# Editing a nanobody against a Paraburkholderia DUF2591 protein

The target is a DUF2591 domain-containing protein from Paraburkholderia, possibly just one domain of it.

Target sequence: MNVVELTGADLDYWVARAEGYDAEVIAMHGWRYCRIDVPYHGYQVYEPTQNEMLAARIMQKHFYTVGPAPLEDQNEHGGALRVWMAEAQMNPGFHGLCKADSPWVAICRLRVAEAFWGR

Starting nanobody (numbered sequentially, not by an antibody scheme): QVQLVESGGGLVQPGGSLRLSCAASGFTFSKYAMNWYRQVPGQGLEWVTSIFSEDLLLYADSVKGRFTVSRDNPKSTVSLQMNSLKPEDTGVYYCMAINFDNPDNYHWGQGTQVTVSS

Predicted structure:
Amino acid sequence: MNVVELTGADLDYWVARAEGYDAEVIAMHGWRYCRIDVPYHGYQVYEPTQNEMLAARIMQKHFYTVGPAPLEDQNEHGGALRVWMAEAQMNPGFHGLCKADSPWVAICRLRVAEAFWGR
Amino acid sequence: QVQLVESGGGLVQPGGSLRLSCAASGFTFSKYAMNWYRQVPGQGLEWVTSIFSEDLLLYADSVKGRFTVSRDNPKSTVSLQMNSLKPEDTGVYYCMAINFDNPDNYHWGQGTQVTVSS
Repeated sequence: MNVVELTGADLDYWVARAEGYDAEVIAMHGWRYCRIDVPYHGYQVYEPTQNEMLAARIMQKHFYTVGPAPLEDQNEHGGALRVWMAEAQMNPGFHGLCKADSPWVAICRLRVAEAFWGR
Repeated sequence: QVQLVESGGGLVQPGGSLRLSCAASGFTFSKYAMNWYRQVPGQGLEWVTSIFSEDLLLYADSVKGRFTVSRDNPKSTVSLQMNSLKPEDTGVYYCMAINFDNPDNYHWGQGTQVTVSS
């Protein structure tokens, strides 16, 4: 899995895997989405890349901070504030950071990198 | 044939700066996470930093705020800017490339010596 290329349902899937869920991507003509199988509760849509409540739970659970990227990183977009940065001080003893055009995507990519790389 | 070639090591005083570079060839650079490790005398091999893209980076706590990793995919290079160097940063610094989808597919450079001494 190439975490820097993950978007949409594919990124949602790997976040679900990182959080320990039993997940699958459902493909229909024109639509793809991730769902998780919650024991005794059935399937639930899992879209932390588009659902601020789910992204915030990940941020809080893993002690991430998120906000606008520094102004120097915004200059590539004509000075518009379009770049977000997620950061973590992780145990055991490393620091991660991810920039993206969405705060939810930044959180999600950082989580996947932490779970599958930073061991 | 895969090659990773480090350069930029040397002798520097505490508080000084160095910039390491690693030139890669023989593989699809954008499919690899690029890494810096260091062999510190008496302490074995220590992970320093990883860069997945210019927008996704990991640092060891011991170097956060002092070291900056960057990559240039078109030029197949990864760089490590080291500032506020300390004697404990002394060691041989290795570039390492590891495939995102197959972590058993990895490549090491030859290393470059960094010595921080007054």

All structures and binding effects described here are computed predictions, not laboratory measurements.

## Trial 1: Leu56Val

The edit shortens Leu56 in the binder's CDR2 loop, which has no reliable contacts because the starting design cannot be placed confidently on the target. The change is predicted to be damaging. The pose remains uncertain, so no structural explanation is available.

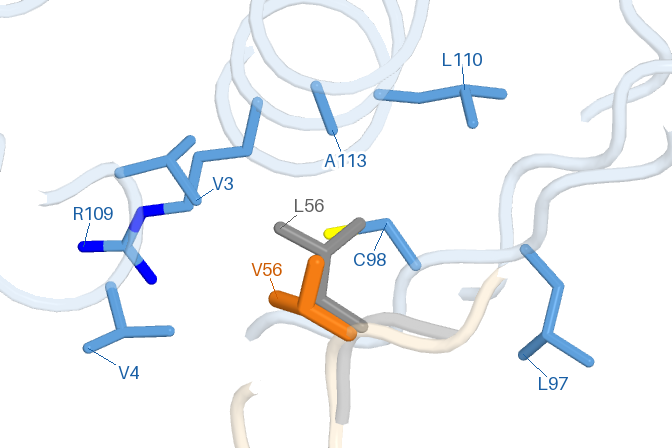
Leu56Val near target Val3, Val4, Cys98, Arg109 and Ala113, with the old side chain gray, the new one orange and target residues blue. The close-ups each come from a single predicted structure, whose polar contacts are dashed; a bond that most other predictions lack is treated as absent in the text.

## Trial 2: Tyr59Trp

Still on the starting design, this edit enlarges CDR2's Tyr59, which likewise has no dependable contacts. Predicted affinity is much higher, and this becomes the baseline.

A defined pose appears, with Trp59 lying against target His95 and Leu97 and forming a backbone-to-backbone hydrogen bond with His95. Tyrosine could make that bond too, so the advantage probably comes from the broader indole ring covering the target's strand.

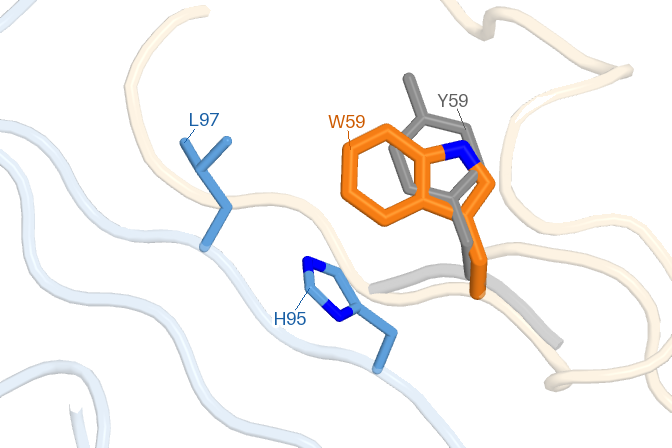
Tyr59Trp beside target His95 and Leu97.

## Trial 3: Leu56Trp

In the new baseline, binder Leu56 nestles among target Val3, Val4, Cys98 and Ala113. Tryptophan here is predicted to destabilize the complex, so leucine stays.

Trp56 reaches target Arg109 but loses Val4, as does binder Ser53. New contacts elsewhere, including a hydrogen bond from binder Asn35 to target Trp117, do not compensate. The ring may be too bulky to sit here without shifting its neighbors.

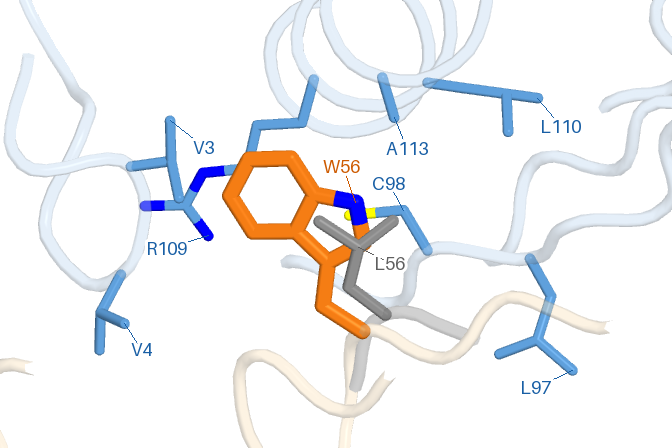
Leu56Trp among target Val3, Val4, Cys98, Arg109 and Ala113.

## Trial 4: Leu56Tyr

The same leucine, in its largely nonpolar niche, now becomes tyrosine. This is predicted to be severely damaging and is dropped. The binder no longer has a reliable pose. A rigid ring with a polar tip plausibly fits poorly, though contacts cannot show why it fares worse than tryptophan.

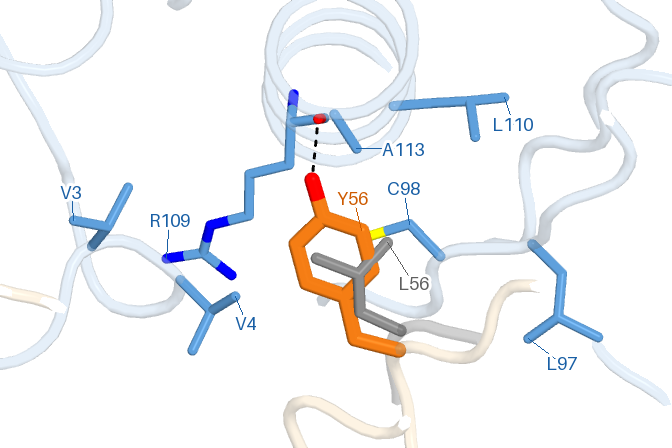
Leu56Tyr near target Val3, Val4, Cys98, Arg109 and Ala113.

## Trial 5: Leu58Phe

CDR2's Leu58 rests against target Phe94 and Trp117. Phenylalanine is predicted to be advantageous and joins Trp59 in the baseline.

The ring keeps Phe94 and, while leaving Trp117, reaches target Met90, Gly96, Leu110, Ala113 and Glu114. Filling this mostly hydrophobic space between strand and helix seems to outweigh some contacts lost at the target's N-terminus.

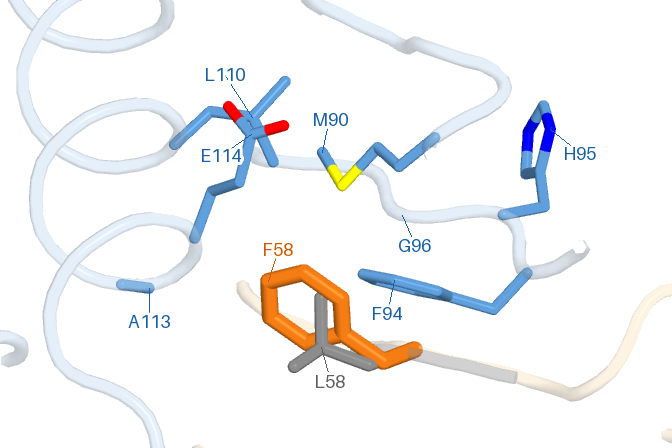
Leu58Phe with target Met90, Phe94, Gly96, Leu110, Ala113 and Glu114.

## Trial 6: Phe100Leu

In the binder's CDR3, Phe100 touches target Asn2 and Val4. With leucine, predicted affinity rises, and the edit is carried forward.

Leu100 itself touches only Asn2, but binder Ser53 regains target Val4 and binder Pro103 meets target Trp117. Other packing is lost, and binder Asp101 approaches the like-charged target Glu5. The smaller side chain may let the loops settle better, but the contacts give no clear explanation.

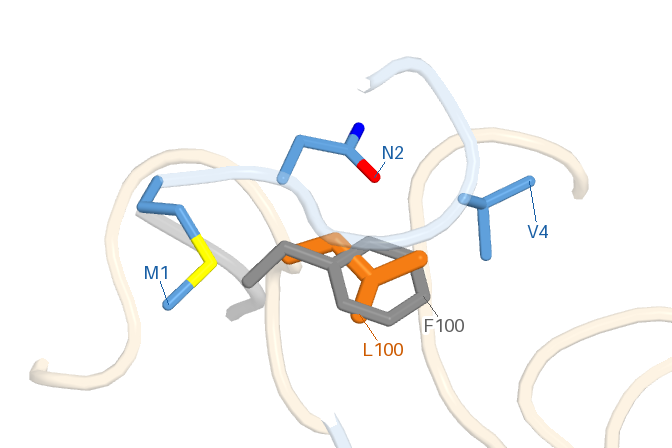
Phe100Leu beside target Met1, Asn2 and Val4.

## Trial 7: Leu100Val

This edit trims binder Leu100, which lies against target Asn2. It is predicted to destabilize the complex substantially, and leucine is retained.

Val100 still touches Asn2, but binder Lys31 loses its salt bridge to target Glu5, and binder Phe52 and Ser53 slip off target Val3 and Val4. Valine is shorter and branches next to the backbone, which may disturb how the loops meet the target's N-terminus.

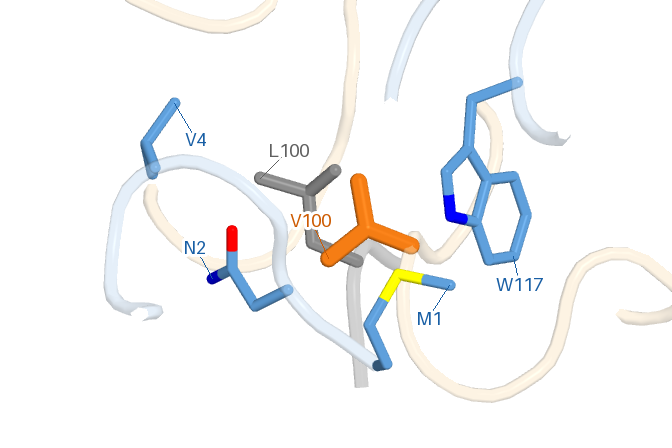
Leu100Val near target Met1, Asn2, Val4 and Trp117.

## Trial 8: Phe52Leu

CDR2's Phe52 contacts target Val3 and Trp117. Swapping it for leucine is predicted to stabilize the complex, so the baseline gains this edit.

Leu52 keeps Trp117 and trades Val3 for Val4. Binder Ala33 and Phe58 now reach Trp117 as well, and binder Asp101 hydrogen-bonds to target Asn2, although some packing is lost, including that of binder Pro103. Removing the ring probably lets the binder close more snugly around Trp117.

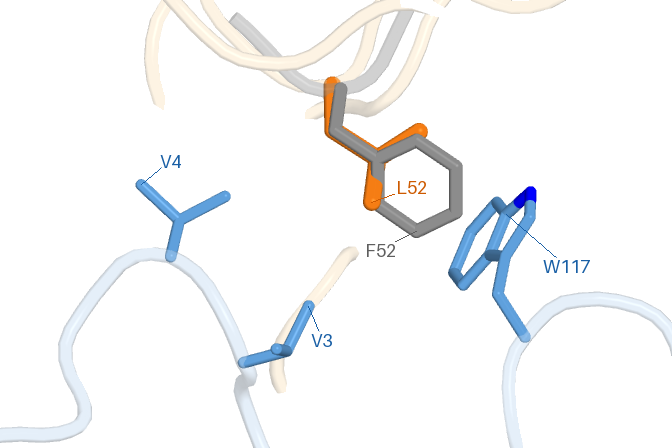
Phe52Leu with target Val3, Val4 and Trp117.

## Trial 9: Leu56Val

This edit returns in a binder with a defined pose, where Leu56 touches target Cys98, Arg109 and Ala113. Predicted affinity falls, and the baseline stands.

Val56 touches target Val4 and Arg109 but misses Cys98 and Ala113, while binder Asp55 loses its salt bridge to target Lys99. Since valine and both aromatics fare worse, this niche appears to suit leucine's intermediate size.

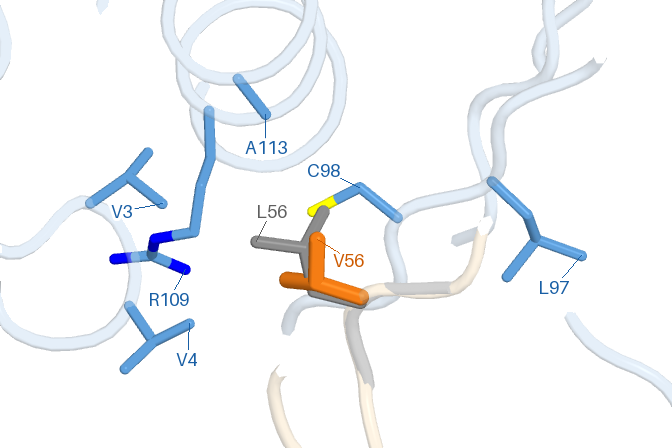
Leu56Val among target Val3, Val4, Cys98, Arg109 and Ala113.

## Trial 10: Tyr106Gln

Tyr106 in the binder's CDR3 has no consistent contact with the target. Glutamine is predicted to be tolerated, with essentially no change, and is not adopted. It makes no lasting contact either, which likely explains the indifference.

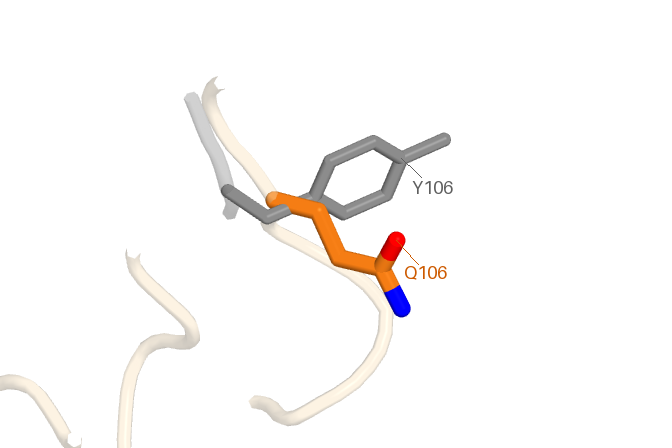
Tyr106Gln, with no target residue close enough to draw.

## Trial 11: Glu54Asp

CDR2's Glu54 forms a hydrogen bond involving backbone with target Lys99. Shortening it to aspartate is predicted to be damaging, so glutamate remains.

Asp54 only grazes Lys99, and binder Leu56 loses target Arg109. The charge is unchanged, which points to side-chain reach or local loop shape as the cause.

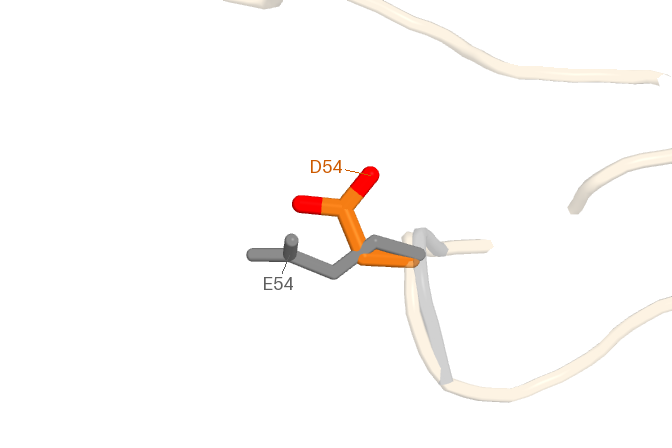
Glu54Asp, with no target residue near enough to be shown.

## Trial 12: Phe58Ala

Binder Phe58 now sits against target Phe94, Gly96, Ala113 and Trp117. With alanine, predicted affinity is far lower, and the edit is discarded.

Ala58 retains Phe94 and Trp117 but not Gly96 or Ala113, and the hydrogen bond from binder Asp101 to target Asn2 disappears. A methyl group presumably leaves a gap that new packing elsewhere cannot offset.

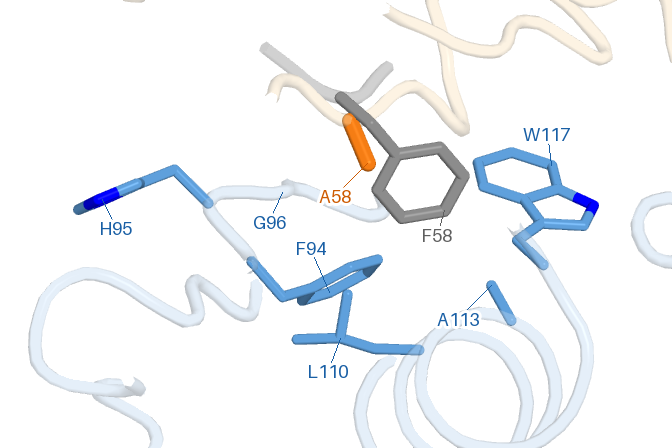
Phe58Ala beside target Phe94, Gly96, Ala113 and Trp117.

## Trial 13: Phe58Asn

The same ring, lodged between the target's strand and helix, is replaced by a polar amide. The complex is predicted to be strongly destabilized, and phenylalanine stays.

Asn58 touches only target Phe94, and binder Leu52 loses target Val4. Leucine, alanine and asparagine all trail phenylalanine, suggesting a need for a large nonpolar surface.

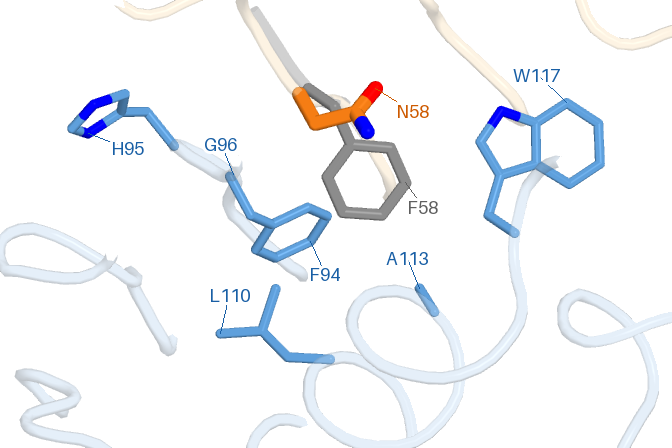
Phe58Asn beside target Phe94, Gly96, Ala113 and Trp117.

## Trial 14: Leu52Ile

Binder Leu52, which bridges target Val4 and Trp117, becomes its isomer. The swap is predicted to be highly damaging and is not kept.

Ile52 holds Trp117 but loses Val4, and binder Asp101 no longer bonds to target Asn2. Size and hydrophobicity hardly change, so the likely cause is branching closer to the backbone.

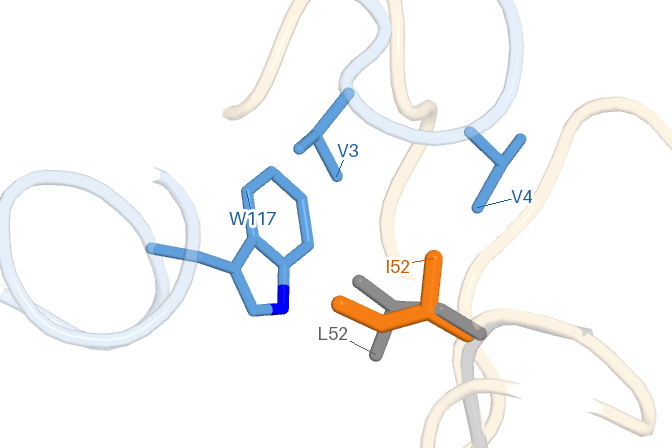
Leu52Ile near target Val3, Val4 and Trp117.

## Trial 15: Leu57Arg

CDR2's Leu57 lies against target Leu97, and their backbones are hydrogen-bonded. Arginine lowers predicted affinity, leaving the baseline unchanged.

Arg57 preserves both interactions but brings a positive charge close to target Lys99, while binder Leu56 loses target Arg109. Charge repulsion is a reasonable explanation.

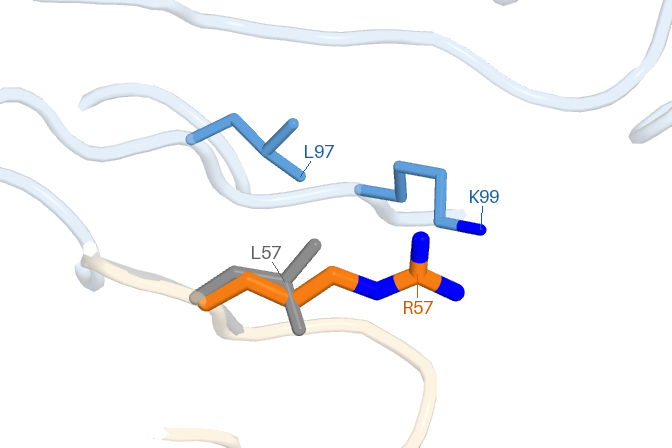
Leu57Arg beside target Leu97 and Lys99.

## Trial 16: Leu52Ser

Here binder Leu52, the link between target Val4 and Trp117, becomes small and polar. Predicted affinity drops sharply, and the edit is set aside.

The binder adopts a different pose, with Ser52 merely brushing target Phe116 and Arg119. Together with the phenylalanine and isoleucine results, this suggests the site needs both nonpolar bulk and the particular shape of leucine.

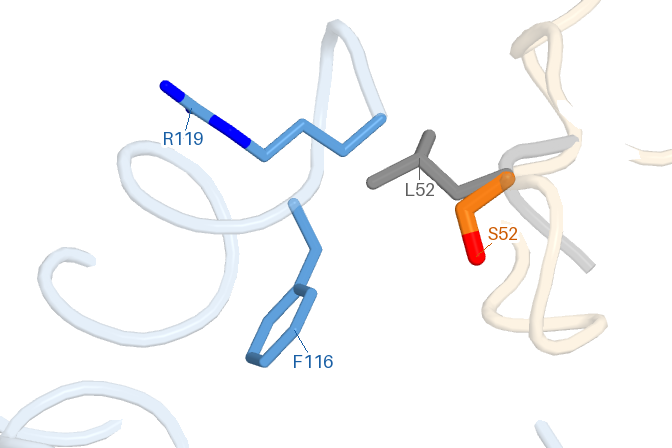
Leu52Ser near target Phe116 and Arg119, with the old binder laid onto the new pose.

## The best design and what the target wants

The best design is Phe52Leu/Leu58Phe/Tyr59Trp/Phe100Leu, with a confidently modelled interface and much higher predicted affinity than the start.

Final sequence: QVQLVESGGGLVQPGGSLRLSCAASGFTFSKYAMNWYRQVPGQGLEWVTSILSEDLLFWADSVKGRFTVSRDNPKSTVSLQMNSLKPEDTGVYYCMAINLDNPDNYHWGQGTQVTVSS

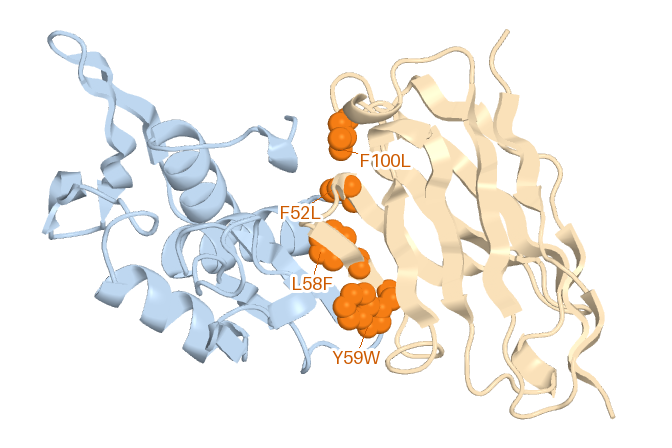
The final complex, with the target pale blue, the binder pale orange and side chains that differ from the start as orange spheres.

The predictions favor a binder whose CDR2 runs along the target's His95 to Lys99 strand, paired through the backbones of binder Asp55, Leu57 and Trp59. They favor large aromatics at binder positions 58 and 59: phenylalanine between target Phe94, Ala113 and Trp117, and tryptophan over target His95 and Leu97. Binder Asp61 and Lys64 add framework contacts to His95.

At binder positions 52, 56 and 100, leucine beats both the aromatic and the beta-branched alternatives tried. Leu52 and Leu100 meet target Val4 and Trp117, while Leu56 meets target Cys98, Arg109 and Ala113. Near target Lys99, the predictions favor keeping binder Glu54 at full length, and the untested Asp55 supplies a salt bridge.

The choices to avoid, by these predictions, are small or polar residues at binder 52 and 58, rings at 56, valine or isoleucine where tried in place of leucine, and a positive charge at 57.